Mutational analysis of a minibinder against a Leuconostoc DJ-1/PfpI domain-containing protein

Target, possibly a single domain of the protein: MQIDYLAKNGLLNNHKHTGNTIYLWNDFTSYTNSQKFIKKQVVCDWNLVTANGTAALAFTAEVLKMIDFNDIYSIEKQVALQTLGFYKYSDKYGNPFL

Starting binder, 65 residues: QFKSILIEVDENGNAKVTFDGDVDEDEYSEDIKIMISFFAEAAKKKKKTIRFEIAEDGSPLFPLN

Modelled complex:
């Protein structure tokens, strides 16, 4: 039901996209746009954000940017703490608790 | 094959997270739980509903309306 909605509205069929594998999308009979499957962690095209299953936090950052949650740098710092951890984050951005 | 996650803001300004079907939040990976917490804060700040999809293989998708 949900994937037929996305294909019916032309999101996957008219835009660049990604996922764990292209075979996820090939299982849906309404999917016609395999040539715009892009092998990246996250893909944003128009109003569509897609990602593979290892890229949930990168996906988060791109969605937050798209909905204008905060400026790009602040979003990247907030998400980076979760992906890098305290020590690597601190080396790059400084102590997050100061 | 896809499960929806809906994040709404109630009349008191609190985020309400709704999972499609019988899925419990504890069935999702830690990264997805962290993602949900970020989206809950964003929904509260922007006073907007956020809806996204997660495939059975863990691939997330967001169609901004």
């Amino acid at each position: 039901m949900q994937i037929d909605y996305l294909a019916k509205n032309g999101l996957l069929n008219n835009h660049k996209h990604t996922g764990n594998t292209i075979y996820l999308w090939n299982d849906f009979t309404s999917y016609t746009n395999s040539q715009k499957f892009i092998k990246k962690q996250v893909v944003c095209d128009w109003n569509l954000v897609t990602a593979n299953g290892t890229a949930a936090l990168a996906f988060t950052a791109e969605v937050l940017k798209m909905i204008d949650f905060n400026d790009i740098y602040s979003i990247e710092k907030q998400v980076a703490l979760q992906t890098l951890g305290f020590y690597k984050y601190s080396d790059k951005y400084g102590n997050p608790f100061l | 094959q896809f499960k929806s996650i809906l994040i709404e803001v109630d009349e008191n300004g609190n985020a309400k997270v709704t999972f499609d079907g019988d899925v419990d939040e504890d069935e999702y990976s830690e990264d997805i739980k962290i993602m949900i917490s970020f989206f809950a804060e964003a929904a509260k700040k922007k006073k907007k509903t956020i809806r996204f999809e997660i495939a059975e293989d863990g691939s997330p998708l967001f169609p901004l309306n």

The site combined a largely nonpolar helical face with an adjoining strand. The binder's first helix laid Ile34, Met35, Phe38 and Phe39 against a target surface that included Leu57, Phe59, Thr60, Val63 and Leu64. Its fourth strand paired with the target's strand through backbone hydrogen bonds at Val49 and Ala51, and target loops around Asn20 and Phe69 flanked the site.

All structures and effects described here came from computation, not experiment. Each mutant was made from the best design so far, called the incumbent, and compared with it.

1. Mutant G58N had lower predicted affinity than the incumbent. Gly58, in the binder's fourth strand, had grazed target Asn20 and Gly53. Asn58 grazed only Gly53, and binder Phe38 lost contact with target Leu64. The amide gained no partner, and glycine's backbone freedom may have suited the entry to this strand.

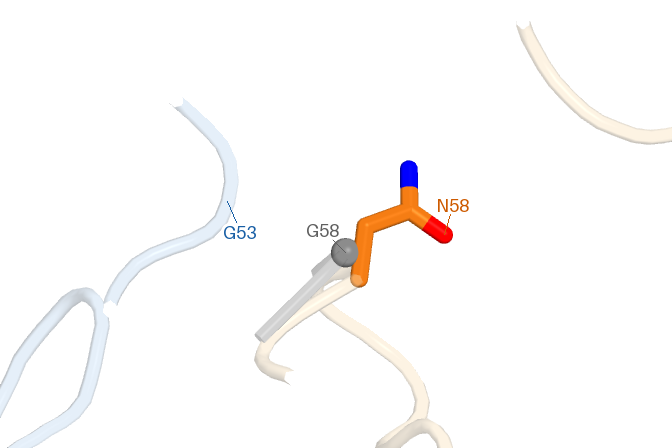
G58N is shown beside target Gly53, with the old side chain gray, the new one orange and target residues blue. In every panel, a dashed line is a polar contact in that particular model; a bond that most other predictions lack is treated as absent in the text.

2. S4G, D31F and A55S, applied together, yielded a far looser predicted binder, with no reliable bound structure. Binder Ser4 had lacked a steady target contact, Asp31 had brushed target Ala56 and Leu57, and Ala55 had brushed target Leu24. Such light contacts did not explain the loss. Glycine might have weakened the first strand, or phenylalanine crowded the helix, but neither was tested alone.

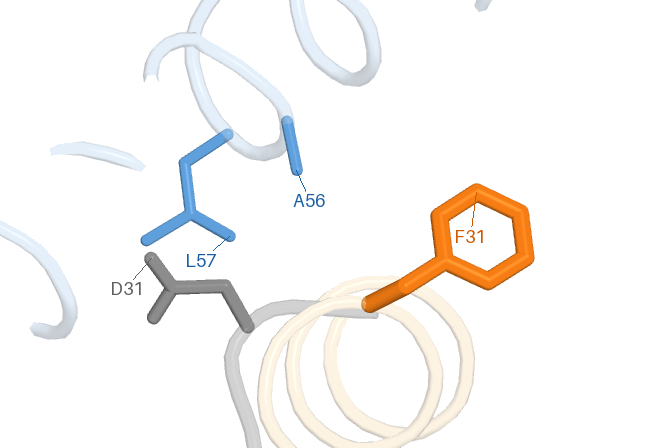
D31F is shown near target Ala56 and Leu57, with the mutant laid onto the earlier design's pose.

3. As for M35E with E41D and R51Y, the binder was predicted to bind far worse and could not be placed with confidence. In the binder, Met35 had rested on target Phe59, Glu41 had only skimmed target Phe69, and Arg51 had no steady partner. Burying a carboxylate against an aromatic ring is costly, which made M35E a plausible but unproven cause.

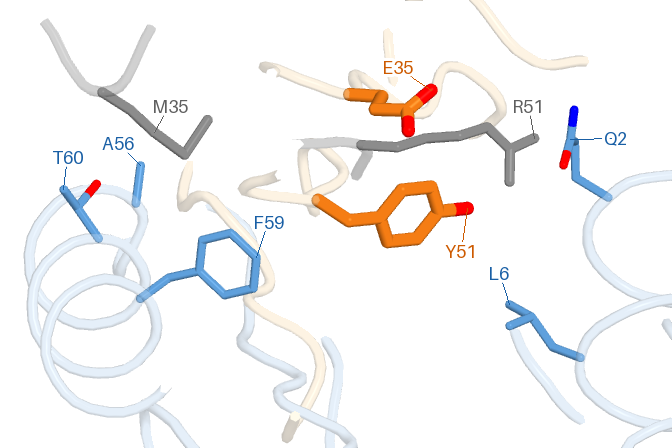
M35E and R51Y are shown on the earlier design's pose, with target Gln2, Leu6, Ala56, Phe59 and Thr60.

4. Mutant L61K showed a large decrease in predicted affinity, and its position on the target became uncertain. Binder Leu61 had lain across Leu48 and Thr50 of the target's strand. Lysine probably failed to replace that compact nonpolar cover while bringing a charge into a sheltered space.

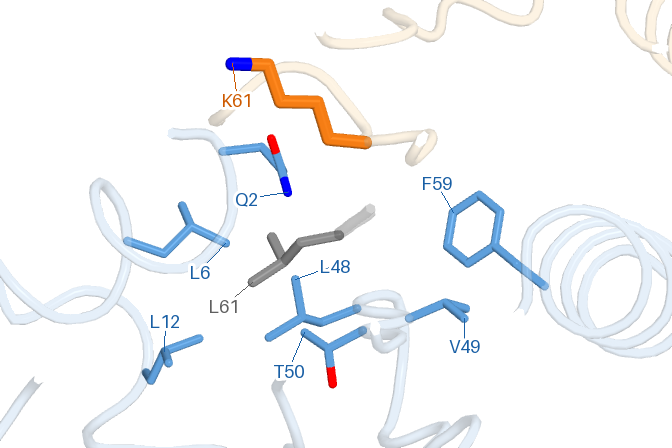
L61K is shown among target residues including Leu48, Val49 and Thr50.

5. Applying I34L, F39M and L61H gave a much looser binder in the prediction, again without a dependable pose. Binder Ile34 had contacted target Leu57 and Gln82, while Phe39 had sat among target Phe59, Thr60, Val63 and Leu64. The helix and strand were altered at once, so their effects could not be separated, although a penalty for polar His61 would agree with the lysine result.

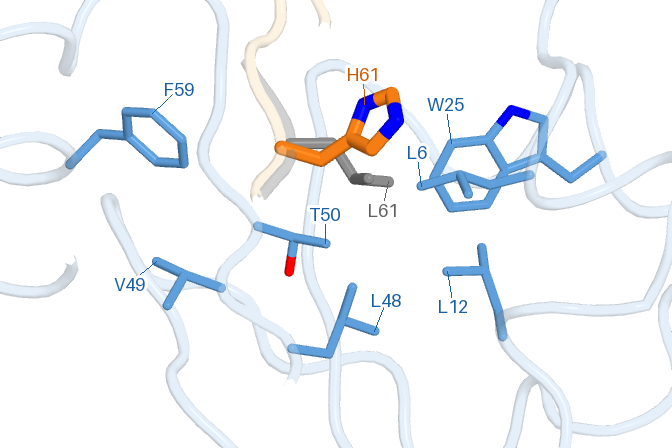
L61H is shown with target residues including Leu48, Val49 and Thr50.

6. With A42H, the binder was predicted to bind about as well as before, and the incumbent was retained. Ala42, on the binder's helix, had touched target Phe69. His42 instead met target Leu64 and Asp68, hydrogen bonding to the latter, and binder Lys46 gained a salt bridge to target Asp71. Binder Met35 and Phe38 also found new packing, but Ile34, Phe38 and Lys45 each gave some up. The gains and losses apparently balanced.

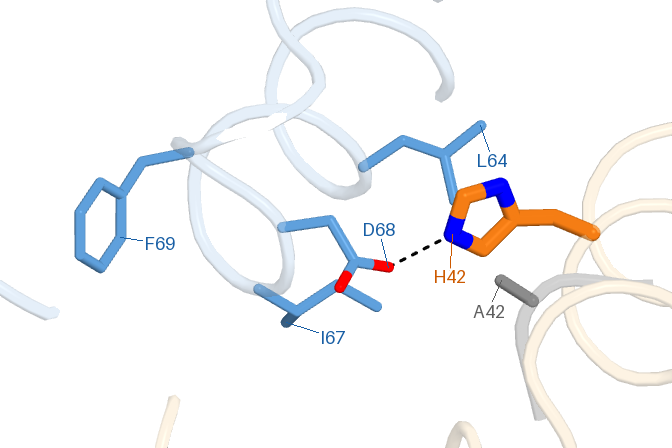
A42H is shown with target Leu64, Ile67, Asp68 and Phe69.

7. The mutant carrying I50L, D57N and S59D fell far below the incumbent in predicted affinity and had no well-defined complex. Binder Ile50 had packed against target Ile67. Binder Asp57 had hydrogen bonded to target Asn20, and Ser59 to that residue's backbone. The mutations thus altered both a nonpolar contact and a small polar network.

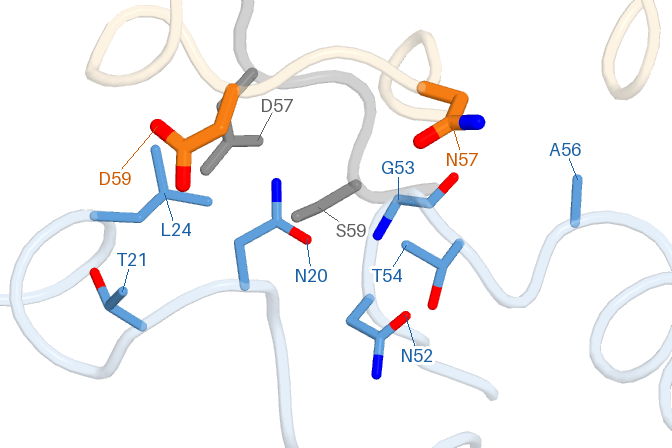
S59D and D57N are shown on the earlier design's pose, near target Asn20, Thr21, Asn52 and Gly53.

8. S59D alone also yielded a far looser predicted binder that could not be docked convincingly. It was therefore sufficient for a loss like the preceding one, though the other two mutations were not thereby shown to be harmless. The hydroxyl of binder Ser59 can donate a hydrogen bond, whereas aspartate ordinarily cannot, and its larger, charged group probably fitted poorly against the backbone of target Asn20.

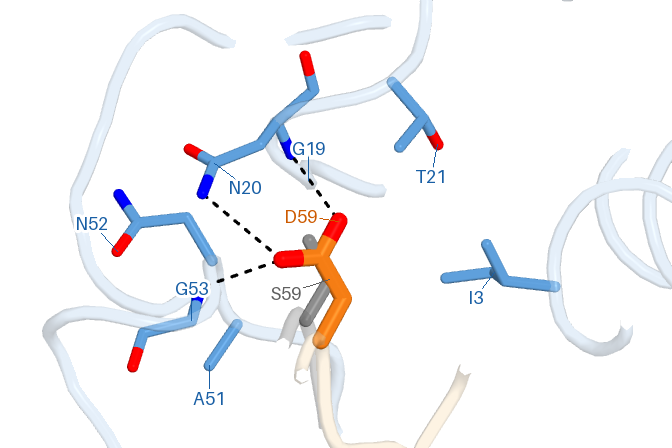
S59D is shown with target residues including Gly19, Asn20 and Thr21.

9. As for A42L, predicted binding was worse, and no trustworthy pose emerged. Binder Ala42 had offered only a methyl group to target Phe69. Since histidine had been tolerated, size alone was an unlikely explanation. Leucine's branched shape may have fitted badly, and it could not form histidine's compensating hydrogen bond.

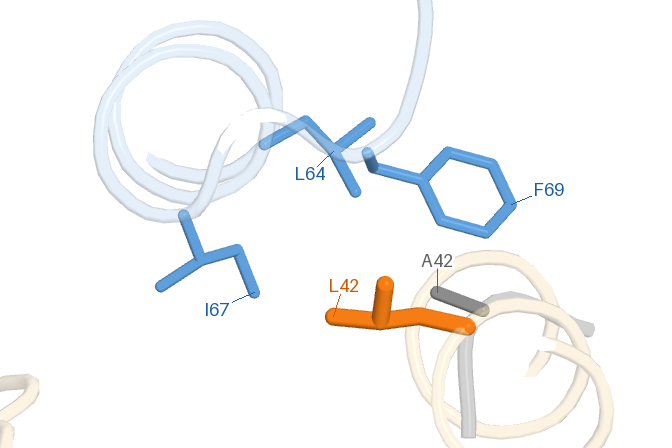
A42L is shown with target Leu64, Ile67 and Phe69.

10. Mutant N65Q had higher predicted affinity and became the incumbent. Neither asparagine nor glutamine at the binder's C-terminus held a steady target contact. Elsewhere, binder Asp31 and Met35 gained packing on target Leu57 and Thr60, respectively, while binder Leu64 left target Met66. The helix may have settled more closely, but the contacts did not reveal why.

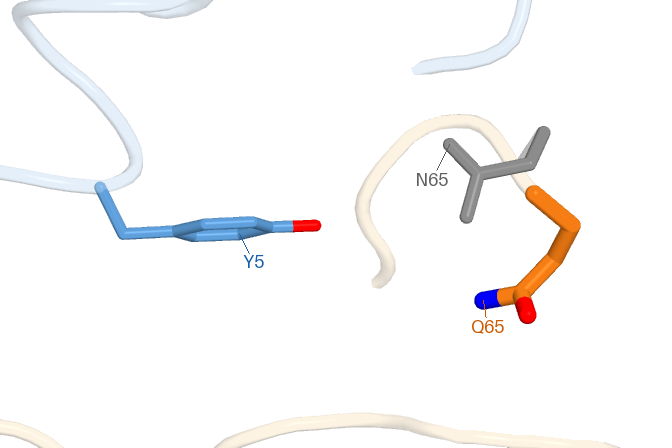
N65Q is shown with target Tyr5.

11. E53L, applied to the new incumbent, yielded a looser predicted binder. Glu53, in the binder's third strand, had no steady partner, whereas Leu53 reached target Leu6. Binder Phe52, Leu61 and Pro63 gained contacts too. However, the helix lost its recent gains, along with the contact between binder Phe38 and target Leu64. Added packing along the sheet seemed not to repay losses along the helix.

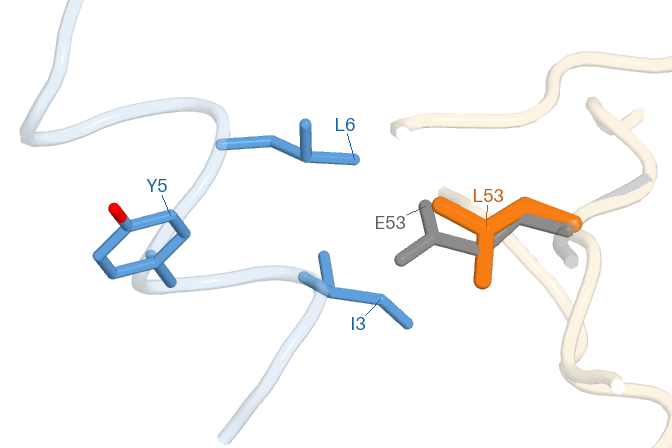
E53L is shown with target Ile3, Tyr5 and Leu6.

12. When A42L was tried again, now alongside Gln65, the binder was predicted to bind far worse. The contact of binder Ala42 with target Phe69 once more gave way to an uncertain pose. The same direction of change in both backgrounds strengthened the inference that leucine did not suit this end of the helix.

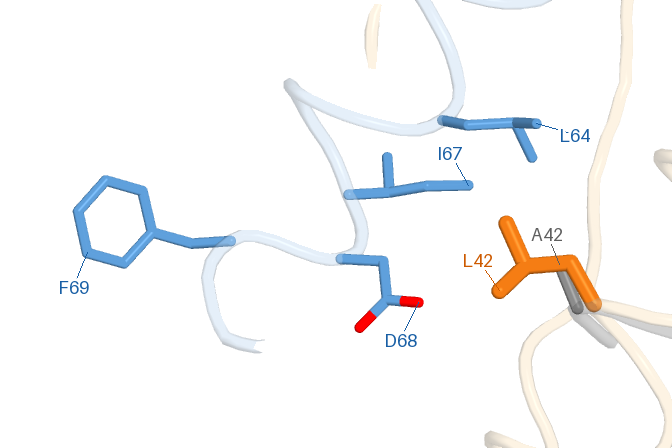
A42L is shown with target Leu64, Ile67, Asp68 and Phe69.

13. Mutant F2Y raised predicted affinity and was carried forward. Phe2, in the binder's first strand, had leaned on target Trp25, whereas Tyr2 lay against target Lys8. A ring bearing a hydroxyl may have suited this more polar neighborhood. The contacts explained the gain only partly, since binder Met35 left target Thr60, binder Ser59 lost its bond to target Asn20, and binder Glu53 approached the like charge of target Asp4.

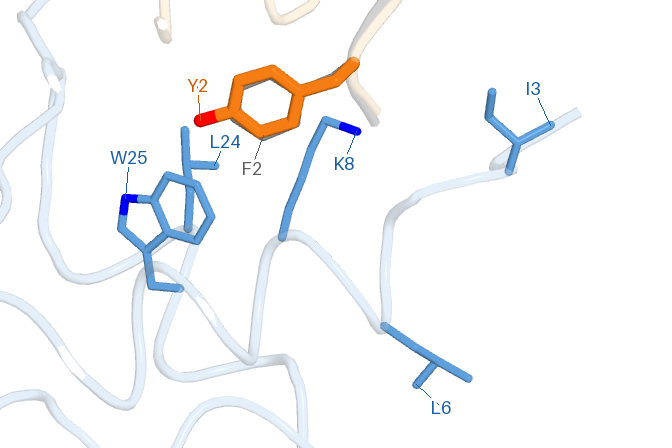
F2Y is shown with target residues including Lys8, Leu24 and Trp25.

14. Introducing P60R produced a far looser binder in the model. Pro60, in the binder's pairing strand, had packed on target Ala51 and Phe59. Arg60 kept the backbone bond to Ala51 and the contact with Phe59, and reached target Ala56 and the backbone of Gly53. Despite gains elsewhere, it no longer packed on Ala51, and binder Tyr2 and Phe38 lost target Lys8 and Val79, respectively. Proline's compact, rigid ring probably fitted this junction better than a long, charged chain.

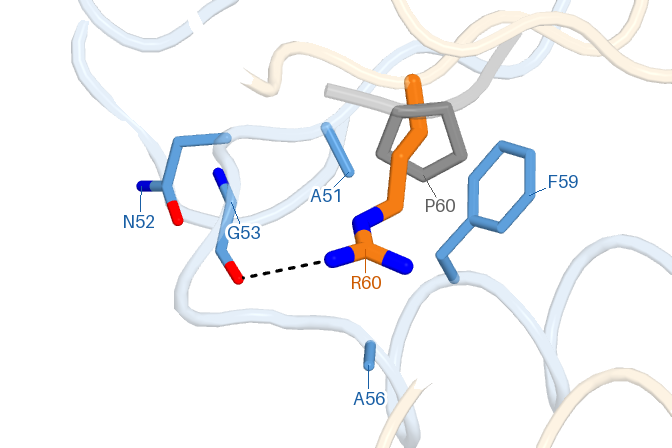
P60R is shown with target Ala51, Asn52, Gly53, Ala56 and Phe59.

15. As for F38Y with F62L and L64W, predicted binding ended up far worse. Binder Phe38 had touched target Thr60, Leu64, Gln78, Val79 and Gln82, but Tyr38 kept only Thr60. Binder Leu62 retained the strand pairing and target Phe59 and Val63, yet lacked phenylalanine's packing on Val49, Met66 and Ile67. Binder Trp64 still touched target Asn47 but lost leucine's backbone bonds to it and the contact with Met66. Every mutated position lost interactions, so none could be singled out.

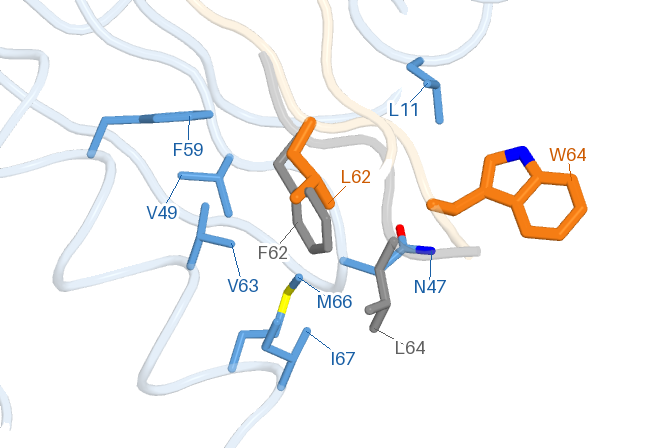
F62L and L64W are shown with target residues including Asn47, Val49, Met66 and Ile67.

16. Mutant F39M had far lower predicted affinity than the incumbent. Binder Met39 still contacted target Phe59, Thr60 and Val63, but not Leu64. Neighboring binder Phe38 lost target Leu64 and Val79, and binder Lys45 lost its bond to the backbone of target Phe69. New contacts elsewhere did not compensate. A broad, rigid ring apparently seated the helix in a way that flexible methionine could not.

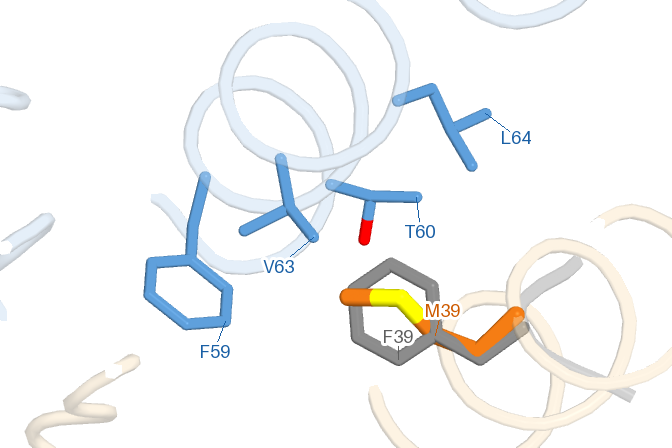
F39M is shown with target Phe59, Thr60, Val63 and Leu64.

17. D57E, applied to the incumbent, gave a looser predicted binder. Asp57, in a binder loop, had engaged target Asn20 through backbone and side-chain hydrogen bonds as well as packing. Glu57 kept only the backbone bond, and binder Lys45 lost its bond to target Phe69. The charge was unchanged, suggesting that the extra methylene misplaced the carboxylate.

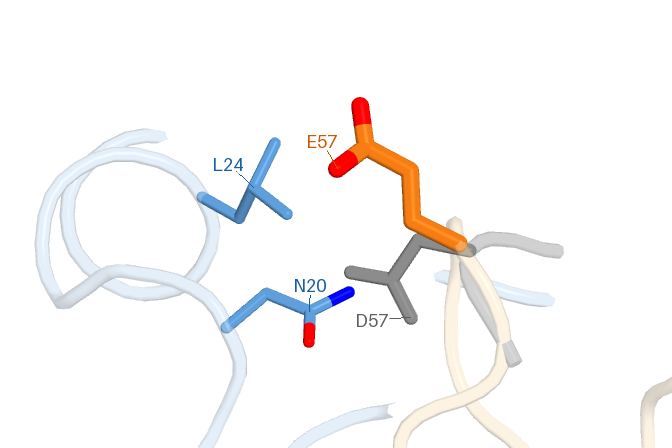
D57E is shown with target Asn20 and Leu24.

18. With E41Q, L61I and P63V, the binder was predicted to bind better and became the incumbent. Binder Gln41, like glutamate, only skimmed target Phe69. Binder Ile61 kept target Leu48 and Thr50 and added Lys8, while binder Val63 packed on target Leu11, which proline had only grazed. Binder Glu53 exchanged its proximity to target Asp4 for packing on Ile3. Binder Ser59 regained its bond to target Asn20, whereas Asp57 lost its side-chain bond there and gained target Leu24. Beta-branched residues favor strands and may have firmed up this one, but no mutation was isolated.

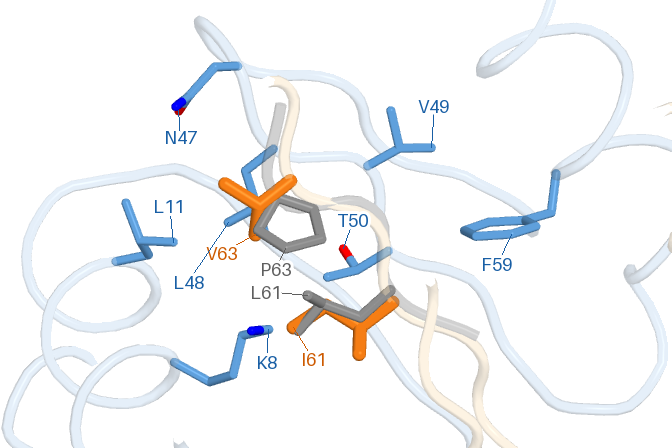
L61I and P63V are shown with target residues including Lys8, Leu11, Leu48 and Thr50.

The best design carried F2Y, E41Q, L61I, P63V and N65Q. It was predicted to bind far better than the starting binder, with a confidently modelled interface.

Final binder: QYKSILIEVDENGNAKVTFDGDVDEDEYSEDIKIMISFFAQAAKKKKKTIRFEIAEDGSPIFVLQ

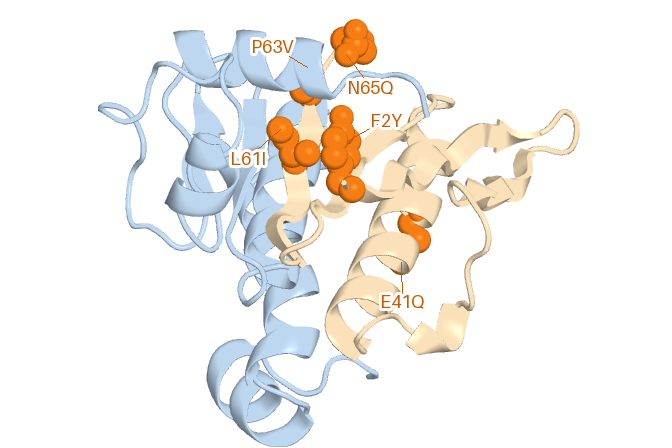
The final complex is shown with the target pale blue, the binder pale orange and the mutated side chains as orange spheres.

Overall, the predictions favored a nonpolar core beside a paired strand. On the binder's helix, Phe39 was preferred to methionine against target Phe59, Thr60, Val63 and Leu64. Binder Ile34, Met35, Phe38 and Phe62 completed the core, although they were changed only in combinations. Along the target's strand, the predictions favored intact backbone pairing, compact Pro60 and aliphatic residues at binder positions 61 and 63. Near target Asn20, they favored the binder's short residues Asp57, Gly58 and Ser59. At the margins, binder position 42 accepted alanine or histidine, and Tyr2 and Gln65 helped for less evident reasons. In the final model, binder Tyr2 rested on target Tyr5, and binder Glu53 formed a salt bridge with target Lys8.

The predictions disfavored new charges at binder positions 59 to 61, asparagine at 58, a longer acid at 57, and leucine at 42 or 53. Added contacts were no sure sign of improvement, particularly when the helix gave up packing in exchange.